The target is a lytic transglycosylase domain-containing protein from Enterobacterales.

Target sequence: MKRAVFFLLIMAFNARAGGFCFNAAGNKYHIDPLLLRAIAEVESGLNPSAINLNKHHGKIISIDYGVMQINSTHLPELQSMGITRDRLLQNPCLNIQVGAWILARQLAYGGVRWDSVGAYNAGFALHGQTARLKYSRTVYQHYKSLLLAERGIRL

Starting minibinder: MAIQIVIQLFLGPSSEFDDDDSEDSSFYDDFQKALKKEDKKTLKELYSIFKDFFNGGSKKSLKKSIEKFVSKLPDDSDLKKSLEKFIKKVLN

Folding the sequences together gives this model.
């Protein structure tokens, strides 16, 4: 099988994954699109089909869905808006829009600071400070890499 | 609110992470403090400059726009001082 055919299939599969609407979501919620992309890379490696079980002492306490790893605790509110689990997995743009909406709410609640970005993953529970710091450092390092690669900015 | 989100996360990592270079930590903390002192009109103009950059503006265009914005600020403005340092450290 020729490598040109394999290369075209890879390009078609990745090219215009038109559902990765980081710019639209970022503009709507006033968040840098590259920050949203950094979160998606950390959360799922940009896998729109990602499903992860959150466990505590062996019990599933929540599930994360899709490219932005939307937590199942948001489903009751999202369902009242017509957004189902299946839509979150099947529509990566919707998933990214919901992720940006959640992040905007975390920033509004905890302030515009990197600890609030950490709450995207770990929430604001009292005992979650170390997890928030670890997550926010990871996202920040990815964000710096994207700024350099995409915009020529070295922080 | 929205202006602060764009600027503070992009331009100034919190001192929460900077434990290895107090100079860099002080710069970003001073910048955040300067932003908090400004009125909504000034912050809206600054946001417009950064929004254009986030939507595909060039590094050179951002620098030029910030230099023009800074020239309109009072000489004793903390925001002016912080943006001049930002240009020198990040945009040059």
């Amino acid at each position: 099988m020729k490598r040109a055919v394999f290369f075209l299939l890879i390009m078609a599969f990745n090219a215009r994954a038109g559902g990765f609407c980081f710019n639209a979501a970022g503009n709507k919620y006033h968040i840098d699109p590259l920050l949203l992309r950094a979160i998606a890379e950390v959360e799922s490696g940009l896998n729109p089909s990602a499903i992860n079980l959150n466990k505590h002492h062996g019990k599933i306490i929540s599930i994360d869905y899709g490219v932005m790893q939307i937590n199942s605790t948001h489903l009751p509110e999202l369902q009242s808006m017509g957004i189902t689990r299946d839509r979150l997995l099947q529509n990566p743009c919707l998933n990214i829009q919901v992720g940006a909406w959640i992040l905007a709410r975390q920033l509004a609640y905890g302030g515009v600071r990197w600890d609030s970005v950490g709450a995207y993953n770990a929430g604001f529970a009292l005992h979650g400070q170390t997890a928030r710091l670890k997550y926010s450092r990871t996202v920040y390092q990815h964000y710096k890499s994207l700024l350099l690669a995409e915009r020529g900015i070295r922080l | 609110m929205a202006i602060q989100i764009v600027i503070q996360l992009f331009l100034g990592p919190s001192s929460e992470f900077d434990d290895d270079d107090s100079e860099d930590s002080s710069f970003y903390d001073d910048f955040q403090k300067a932003l908090k002192k400004e009125d909504k009109k000034t912050l809206k103009e600054l946001y417009s400059i950064f929004k254009d950059f986030f939507n595909g503006g060039s590094k050179k265009s951002l620098k030029k726009s910030i230099e023009k914005f800074v020239s309109k600020l009072p000489d004793d403005s903390d925001l002016k001082k912080s943006l001049e340092k930002f240009i020198k450290k990040v945009l040059n």

Every structure and outcome here is a computed prediction, and none has been tested in the lab.

What does Asp19Tyr/Phe54Ile do to the starting binder? Its Asp19, in a loop, has no steady partner, while Phe54, in helix 3, rests against the target's Asp32 and Arg151.

Prediction: Computed affinity falls sharply, and the mutant cannot be placed reliably on the target. Isoleucine may fill the ring's space poorly, but either mutation could be responsible.

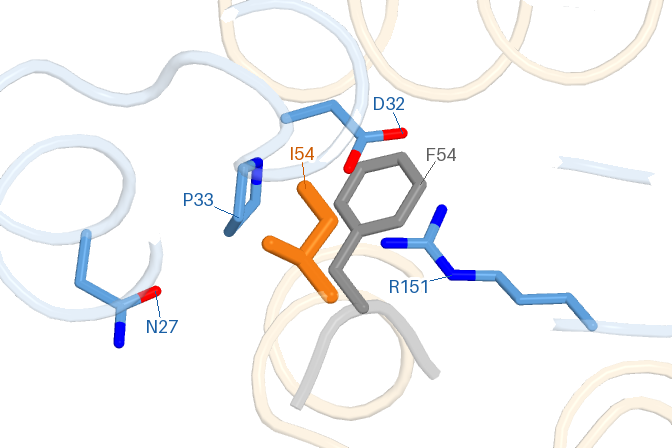
Phe54Ile overlaid on the parent's pose, with the old side chain gray, the new one orange and the target's Asn27, Asp32, Pro33 and Arg151 blue. Here and below, any dashes link polar atoms that lie close in one sampled model; only those that persist from model to model count as bonds in the text.

How about adding charges with Gln8Lys/Phe54Glu? The binder's Gln8, in helix 1, touches the target's Val112, and Phe54 lies by the target's Asp32 and Arg151.

Prediction: The calculation strongly disfavors the pair and finds no dependable pose. Glutamate might be repelled by the target's Asp32, or lysine might suit its nonpolar neighbor badly.

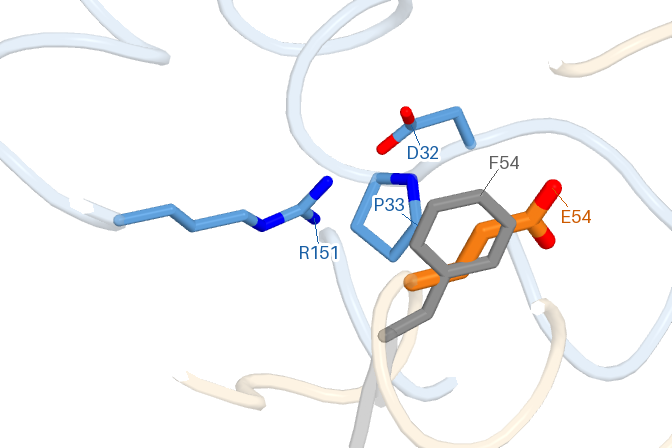
Phe54Glu beside the target's Asp32, Pro33 and Arg151.

What happens with Phe17Tyr/Lys59Arg? The binder's loop residue Phe17 nestles among the target's Trp114, Leu133, Ser136, Arg137 and Tyr140. Lys59, in binder helix 4, leans on the target's Ile153.

Prediction: Predicted affinity falls steeply, and the binder's position becomes uncertain. Both swaps are chemically conservative, and this mutant cannot separate their effects.

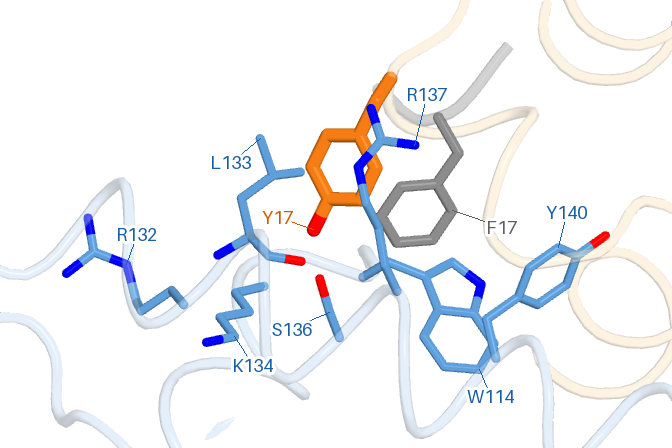
Phe17Tyr overlaid on the parent's pose, among the target's Trp114, Leu133, Arg137 and Tyr140.

And Phe17Tyr alone, which adds a hydroxyl to the ring between the target's Trp114 and Tyr140?

Prediction: It is disfavored, though less heavily than the pair, and again has no trustworthy pose. The site may lack room or a hydrogen-bond partner for the hydroxyl.

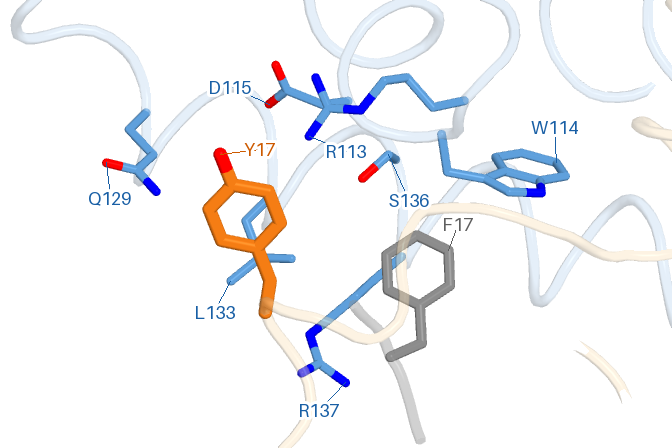
Phe17Tyr overlaid on the parent's pose, near the target's Trp114, Leu133, Ser136 and Arg137.

What comes of Pro13Phe? This proline sits in the loop after binder helix 1 and touches the target's Tyr140.

Prediction: Predicted affinity rises greatly, and this mutant becomes the parent. The new ring only grazes the target's Leu147, Ile153 and Leu155. Meanwhile, the binder's Ile7 and Leu11 gain contact with the target's Val112, and its Gln8 hydrogen-bonds to the backbone of the target's His30. Removing a rigid proline may let helix 1 settle differently, which could matter more than the ring itself.

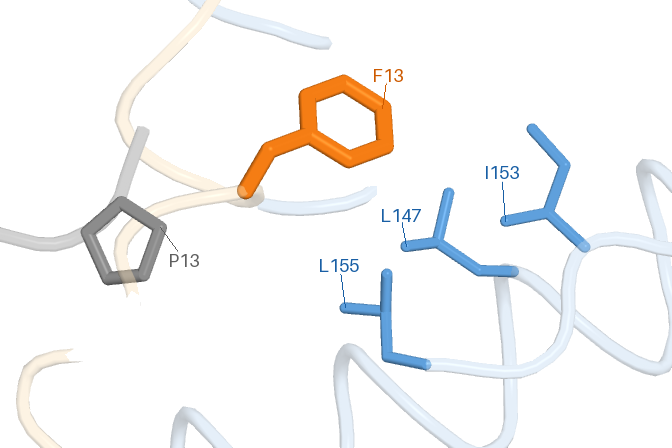
Pro13Phe near the target's Leu147, Ile153 and Leu155, with the old binder overlaid on the new pose.

How does Ile5Pro/Phe54Gln fare? In this parent, Ile5 of helix 1 touches the target's His30, and Phe54 covers the target's Asp32, Pro33 and Arg151.

Prediction: The calculation favors the pair, and both mutations pass into the new parent. Pro5 still meets the target's His30. Gln54 hydrogen-bonds to the target's Asp32 and, through its backbone, to Arg151. The binder's Asp19 also gains a salt bridge to the target's Arg137. A neutral amide can donate a hydrogen bond to aspartate, unlike isoleucine or charged glutamate, so it plausibly suits this spot. The gain still belongs to the two mutations together.

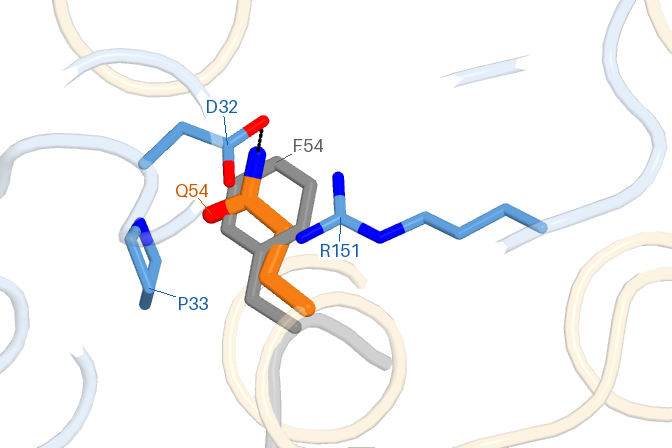
Phe54Gln beside the target's Asp32, Pro33 and Arg151.

What about two more prolines, Ala2Pro/Phe17Pro? The binder's Ala2 has no regular contact, while Phe17 sits against the target's Trp114, Ser136, Arg137 and Tyr140.

Prediction: Modelled affinity falls a long way. Pro2 reaches the target's His30, and Pro17 keeps the ring's neighbors, adding a backbone hydrogen bond to the target's Arg137. However, the pose shifts, and the binder's Leu11 leaves the target's Val112 and Arg113. Either proline could be constraining the chain unhelpfully.

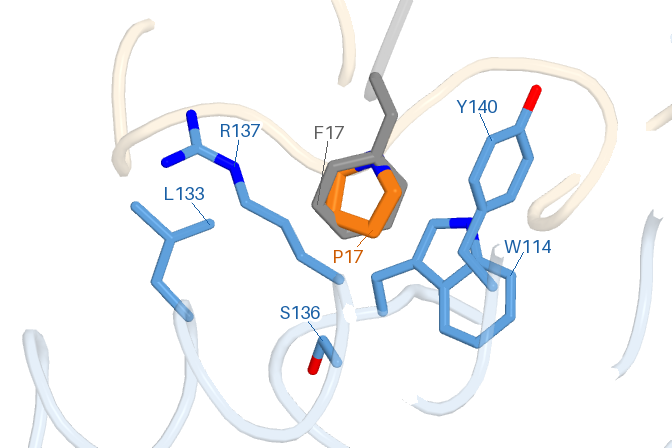
Phe17Pro among the target's Trp114, Ser136, Arg137 and Tyr140.

What does Ala2Pro/Val6Ala change? Neither binder residue, one near the N-terminus and one in helix 1, consistently touches the target.

Prediction: The mutant is heavily disfavored. Both positions stay out of contact, but the binder's Gln8 moves from the target's Leu107 and Val112 to Ile31 and Asp32, and its Gln4 also loses Val112. The effect is probably indirect, through the seating of helix 1.

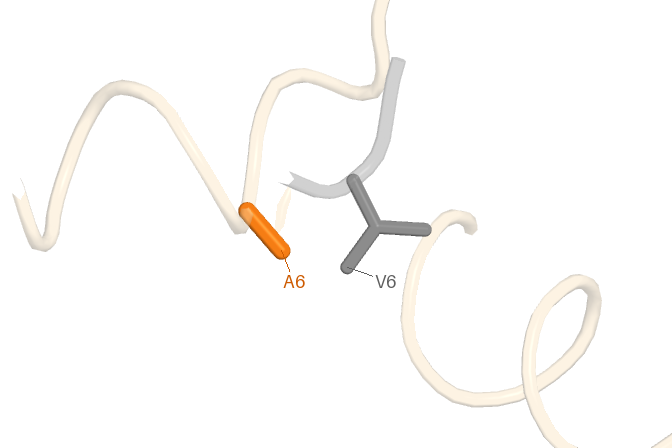
Val6Ala, with the old binder overlaid on the new pose and no target residue close enough to draw.

Where does Gly12Asp/Lys51Gln lead? The binder's loop residue Gly12 brushes the target's Trp114, Tyr140, Tyr143 and Leu155. Lys51, in binder helix 3, touches the target's Asn27.

Prediction: There is a large fall in predicted affinity, with no reliable pose. A carboxylate may fit poorly among aromatic and nonpolar groups, though the lysine swap could also contribute.

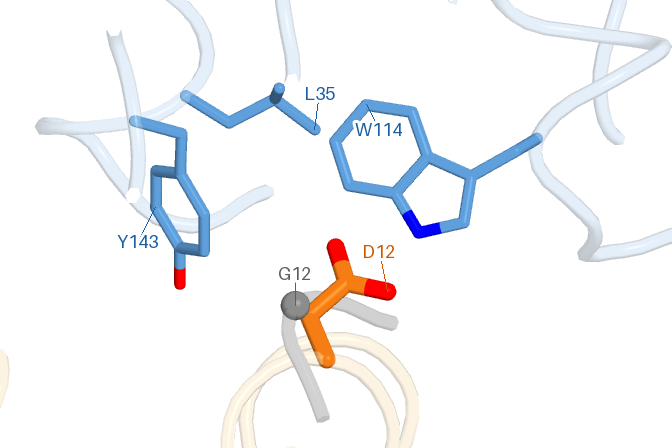
Gly12Asp overlaid on the parent's pose, near the target's Leu35, Trp114 and Tyr143.

What is the effect of Gln8Leu? The binder's glutamine now hydrogen-bonds to the backbone of the target's Tyr29 and His30 and lies against Leu107 and Val112.

Prediction: This single mutation is strongly disfavored. Leu8 contacts the target's Ile31, Asp32, Leu35 and Val112, with a backbone hydrogen bond to Tyr143. Its side chain cannot make the amide's hydrogen bonds, which likely help hold helix 1 in place.

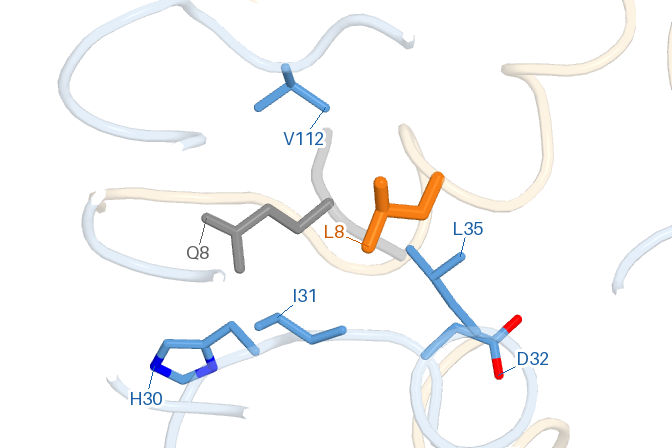
Gln8Leu near the target's His30, Ile31, Asp32, Leu35 and Val112, with the old binder overlaid on the new pose.

How does the binder respond to Ser14Val/Phe53Leu? Its loop residue Ser14 skims the target's Trp114, and Phe53, in helix 3, lies across the target's Arg151 and Ile153.

Prediction: Computed affinity falls markedly, and the pose is unresolved. A branched valine could restrict the loop, or leucine could cover less surface than the ring.

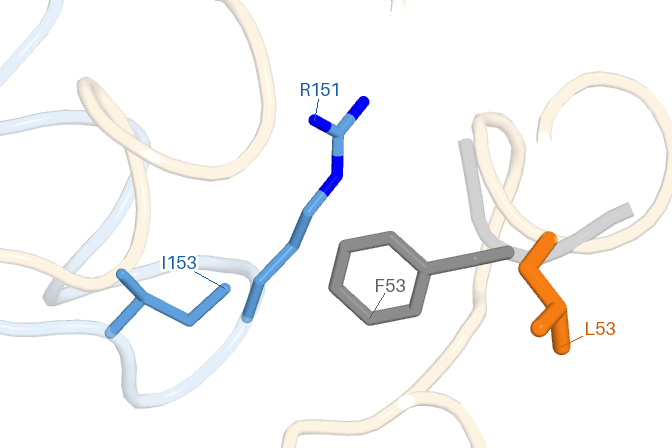
Phe53Leu overlaid on the parent's pose, by the target's Arg151 and Ile153.

What about Ser14Val/Ser25Ala? The binder's Ser14 has only light contact with the target's Trp114, and Ser25, in helix 2, has no lasting contact.

Prediction: The calculation disfavors this pair by a wide margin and cannot place it with confidence. Suspicion falls on the valine shared with the previous mutant, though its effect is not isolated.

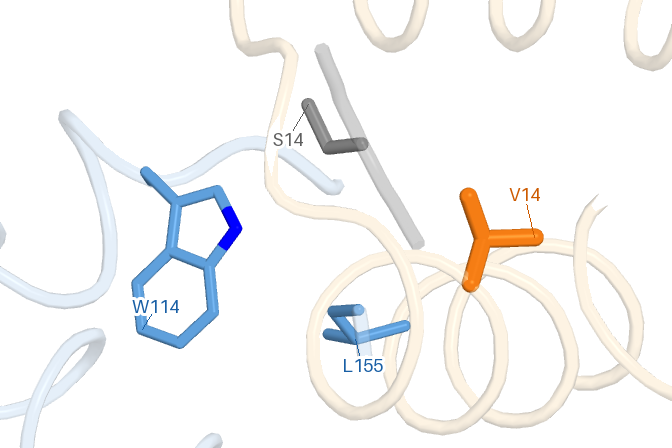
Ser14Val overlaid on the parent's pose, near the target's Trp114 and Leu155.

What does Phe53Leu do by itself, replacing the ring against the target's Arg151 and Ile153?

Prediction: Predicted affinity falls sharply. Leucine touches the same residues, but the binder's Gln54 loses its hydrogen bonds to the target's Asp32 and Arg151, and the binder's Asp19 loses its salt bridge. The broad, flat ring may position helix 3 so that its neighbor can make those hydrogen bonds.

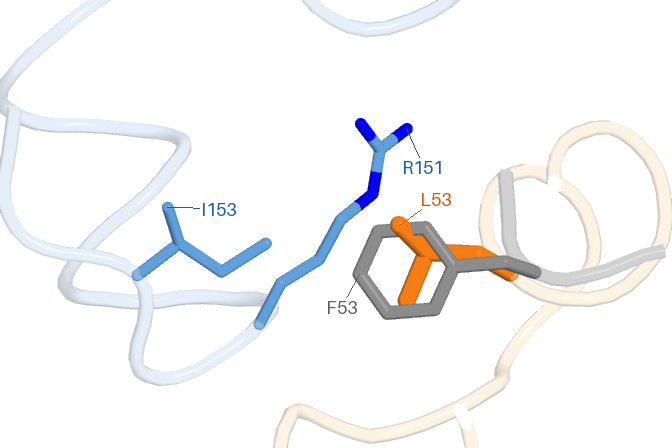
Phe53Leu against the target's Arg151 and Ile153.

What follows from Gly12Tyr? The binder's glycine sits just within reach of the target's Trp114, Tyr140, Tyr143 and Leu155.

Prediction: The mutant is strongly disfavored. Tyr12 does settle against the target's Tyr143, Leu147 and Leu155, and the binder's Asp18 gains a hydrogen bond to the target's Tyr140. But the Asp19 salt bridge goes, as does contact between the binder's Lys51 and the target's Asn27. Glycine's small size or backbone freedom may be worth more here than added packing.

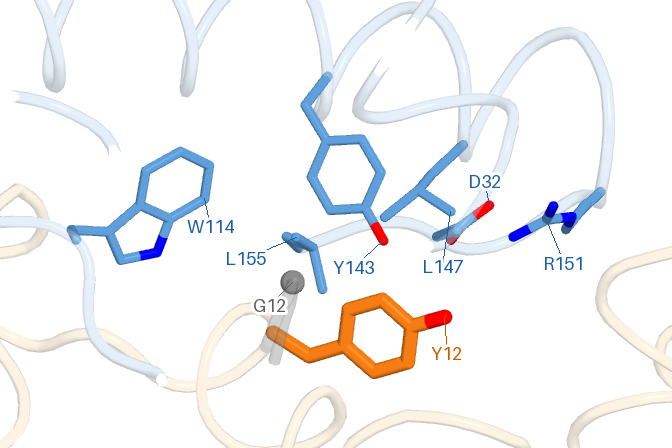
Gly12Tyr near the target's Trp114, Tyr143, Leu147 and Leu155.

How does Glu16Met play out? This binder loop glutamate lies along the target's Arg113 and Trp114, forming a salt bridge with the first and a hydrogen bond to the backbone of the second.

Prediction: Modelled affinity falls steeply. Met16 touches the target's Leu155 instead, and the binder's Phe17 loses the target's Trp114, Ser136 and Arg137. The carboxylate seems to tether the loop, holding the neighboring ring in its site.

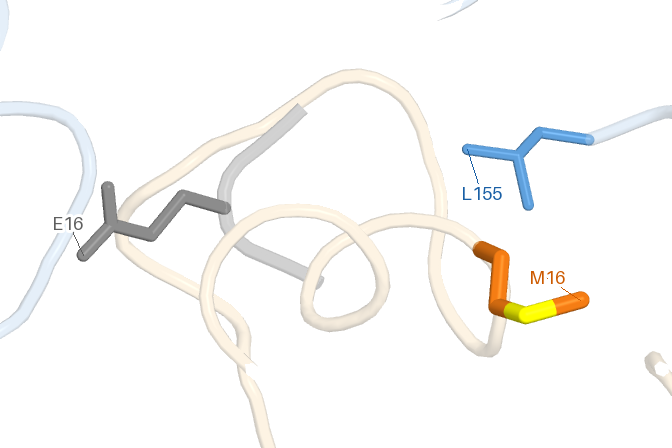
Glu16Met near the target's Leu155, with the old binder overlaid on the new pose.

What happens when Gly12Tyr/Ser14Val are combined? Both original binder residues lightly touch the target's Trp114.

Prediction: The pair is heavily disfavored, and no dependable pose emerges. Gly12Tyr is costly alone, and valine evidently offers no rescue.

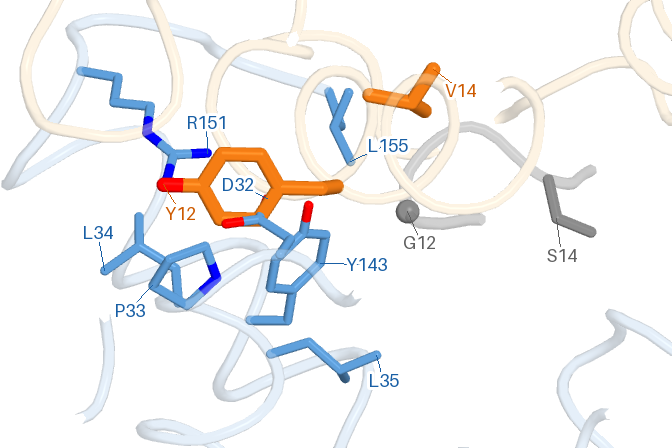
Gly12Tyr/Ser14Val overlaid on the parent's pose, near the target's Leu35, Tyr143 and Leu155.

What about Val6Ala/Glu16Gln? The binder's Val6 has no steady partner, while Glu16 grips the target's Arg113 and Trp114.

Prediction: Predicted affinity falls far below the parent's. Ala6 stays out of contact, Gln16 only grazes the target's Trp114 and Asp115, and the binder's Asp19 loses its salt bridge. Glutamine keeps glutamate's shape without its charge, so, as with methionine, the missing charge is a likely cause. Val6Ala may contribute too.

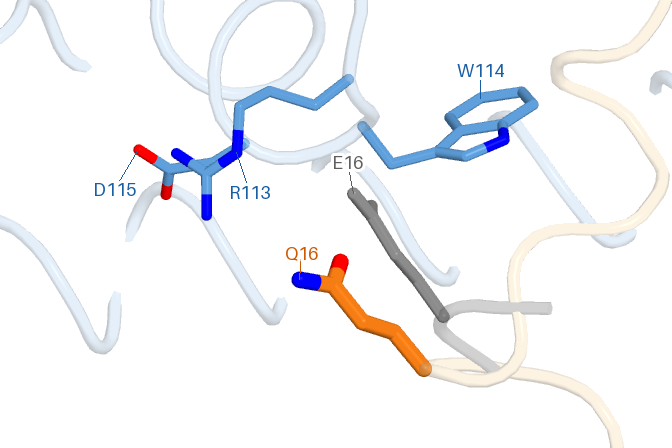
Glu16Gln near the target's Arg113, Trp114 and Asp115.

How does Val6Ala/Gly12Tyr compare? The binder's Val6 makes no regular contact, and Gly12 just reaches the target's Trp114, Tyr140, Tyr143 and Leu155.

Prediction: The calculation strongly disfavors it. Tyr12 meets the target's Trp114 in a shifted pose, the binder's Gln8 loses the target's Leu107, and the Asp19 salt bridge breaks. Bulk at position 12 again seems to disturb nearby contacts, while the alanine's share is unknown.

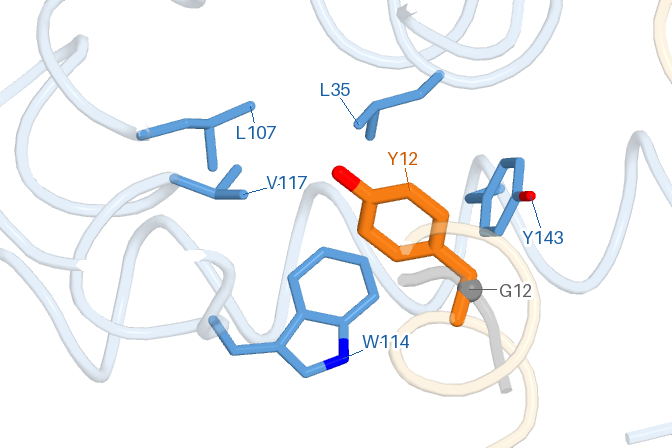
Gly12Tyr near the target's Leu35, Leu107, Trp114, Val117 and Tyr143.

The best design overall carries Ile5Pro/Pro13Phe/Phe54Gln. Its predicted affinity is far above that of the starting binder, and its interface is modelled with confidence.

Final sequence: MAIQPVIQLFLGFSSEFDDDDSEDSSFYDDFQKALKKEDKKTLKELYSIFKDFQNGGSKKSLKKSIEKFVSKLPDDSDLKKSLEKFIKKVLN

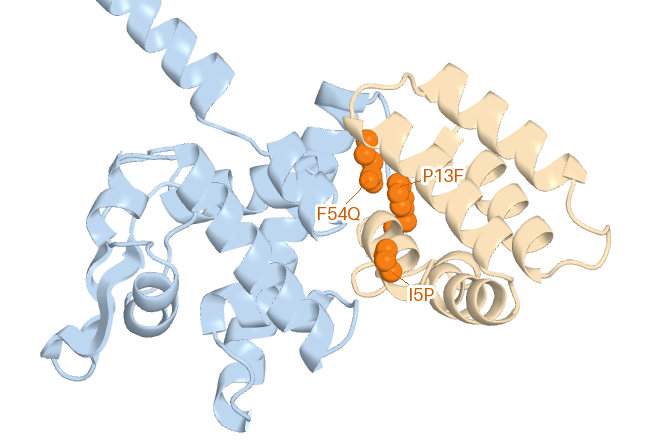
The final complex, with the target pale blue, the binder pale orange and the side chains that differ from the start as orange spheres.

So what does this target want? Along binder helix 1, the predictions favor nonpolar Ile7 and Leu11 against the target's Val112, with an amide at position 8 to hydrogen-bond to the backbone of the target's Tyr29 and His30.

In the following loop, they favor glycine at 12, phenylalanine over proline at 13, a negative charge at 16 for the target's Arg113, and a plain phenyl ring at 17 between the target's Trp114 and Tyr140. The binder's Asp19 adds a salt bridge to the target's Arg137.

In helix 3, they favor an aromatic ring at 53 across the target's Arg151 and Ile153. A neutral hydrogen-bond donor at 54 appears to suit the target's Asp32, although that gain comes together with Pro5.

The calculations argue against bulk at 12, a hydroxyl on the ring at 17, leucine at 53, and nonpolar replacements at 8 or 16. Mutants containing Ala2Pro, Val6Ala or Ser14Val are also disfavored, but only as pairs, so the evidence against each of these mutations is weaker.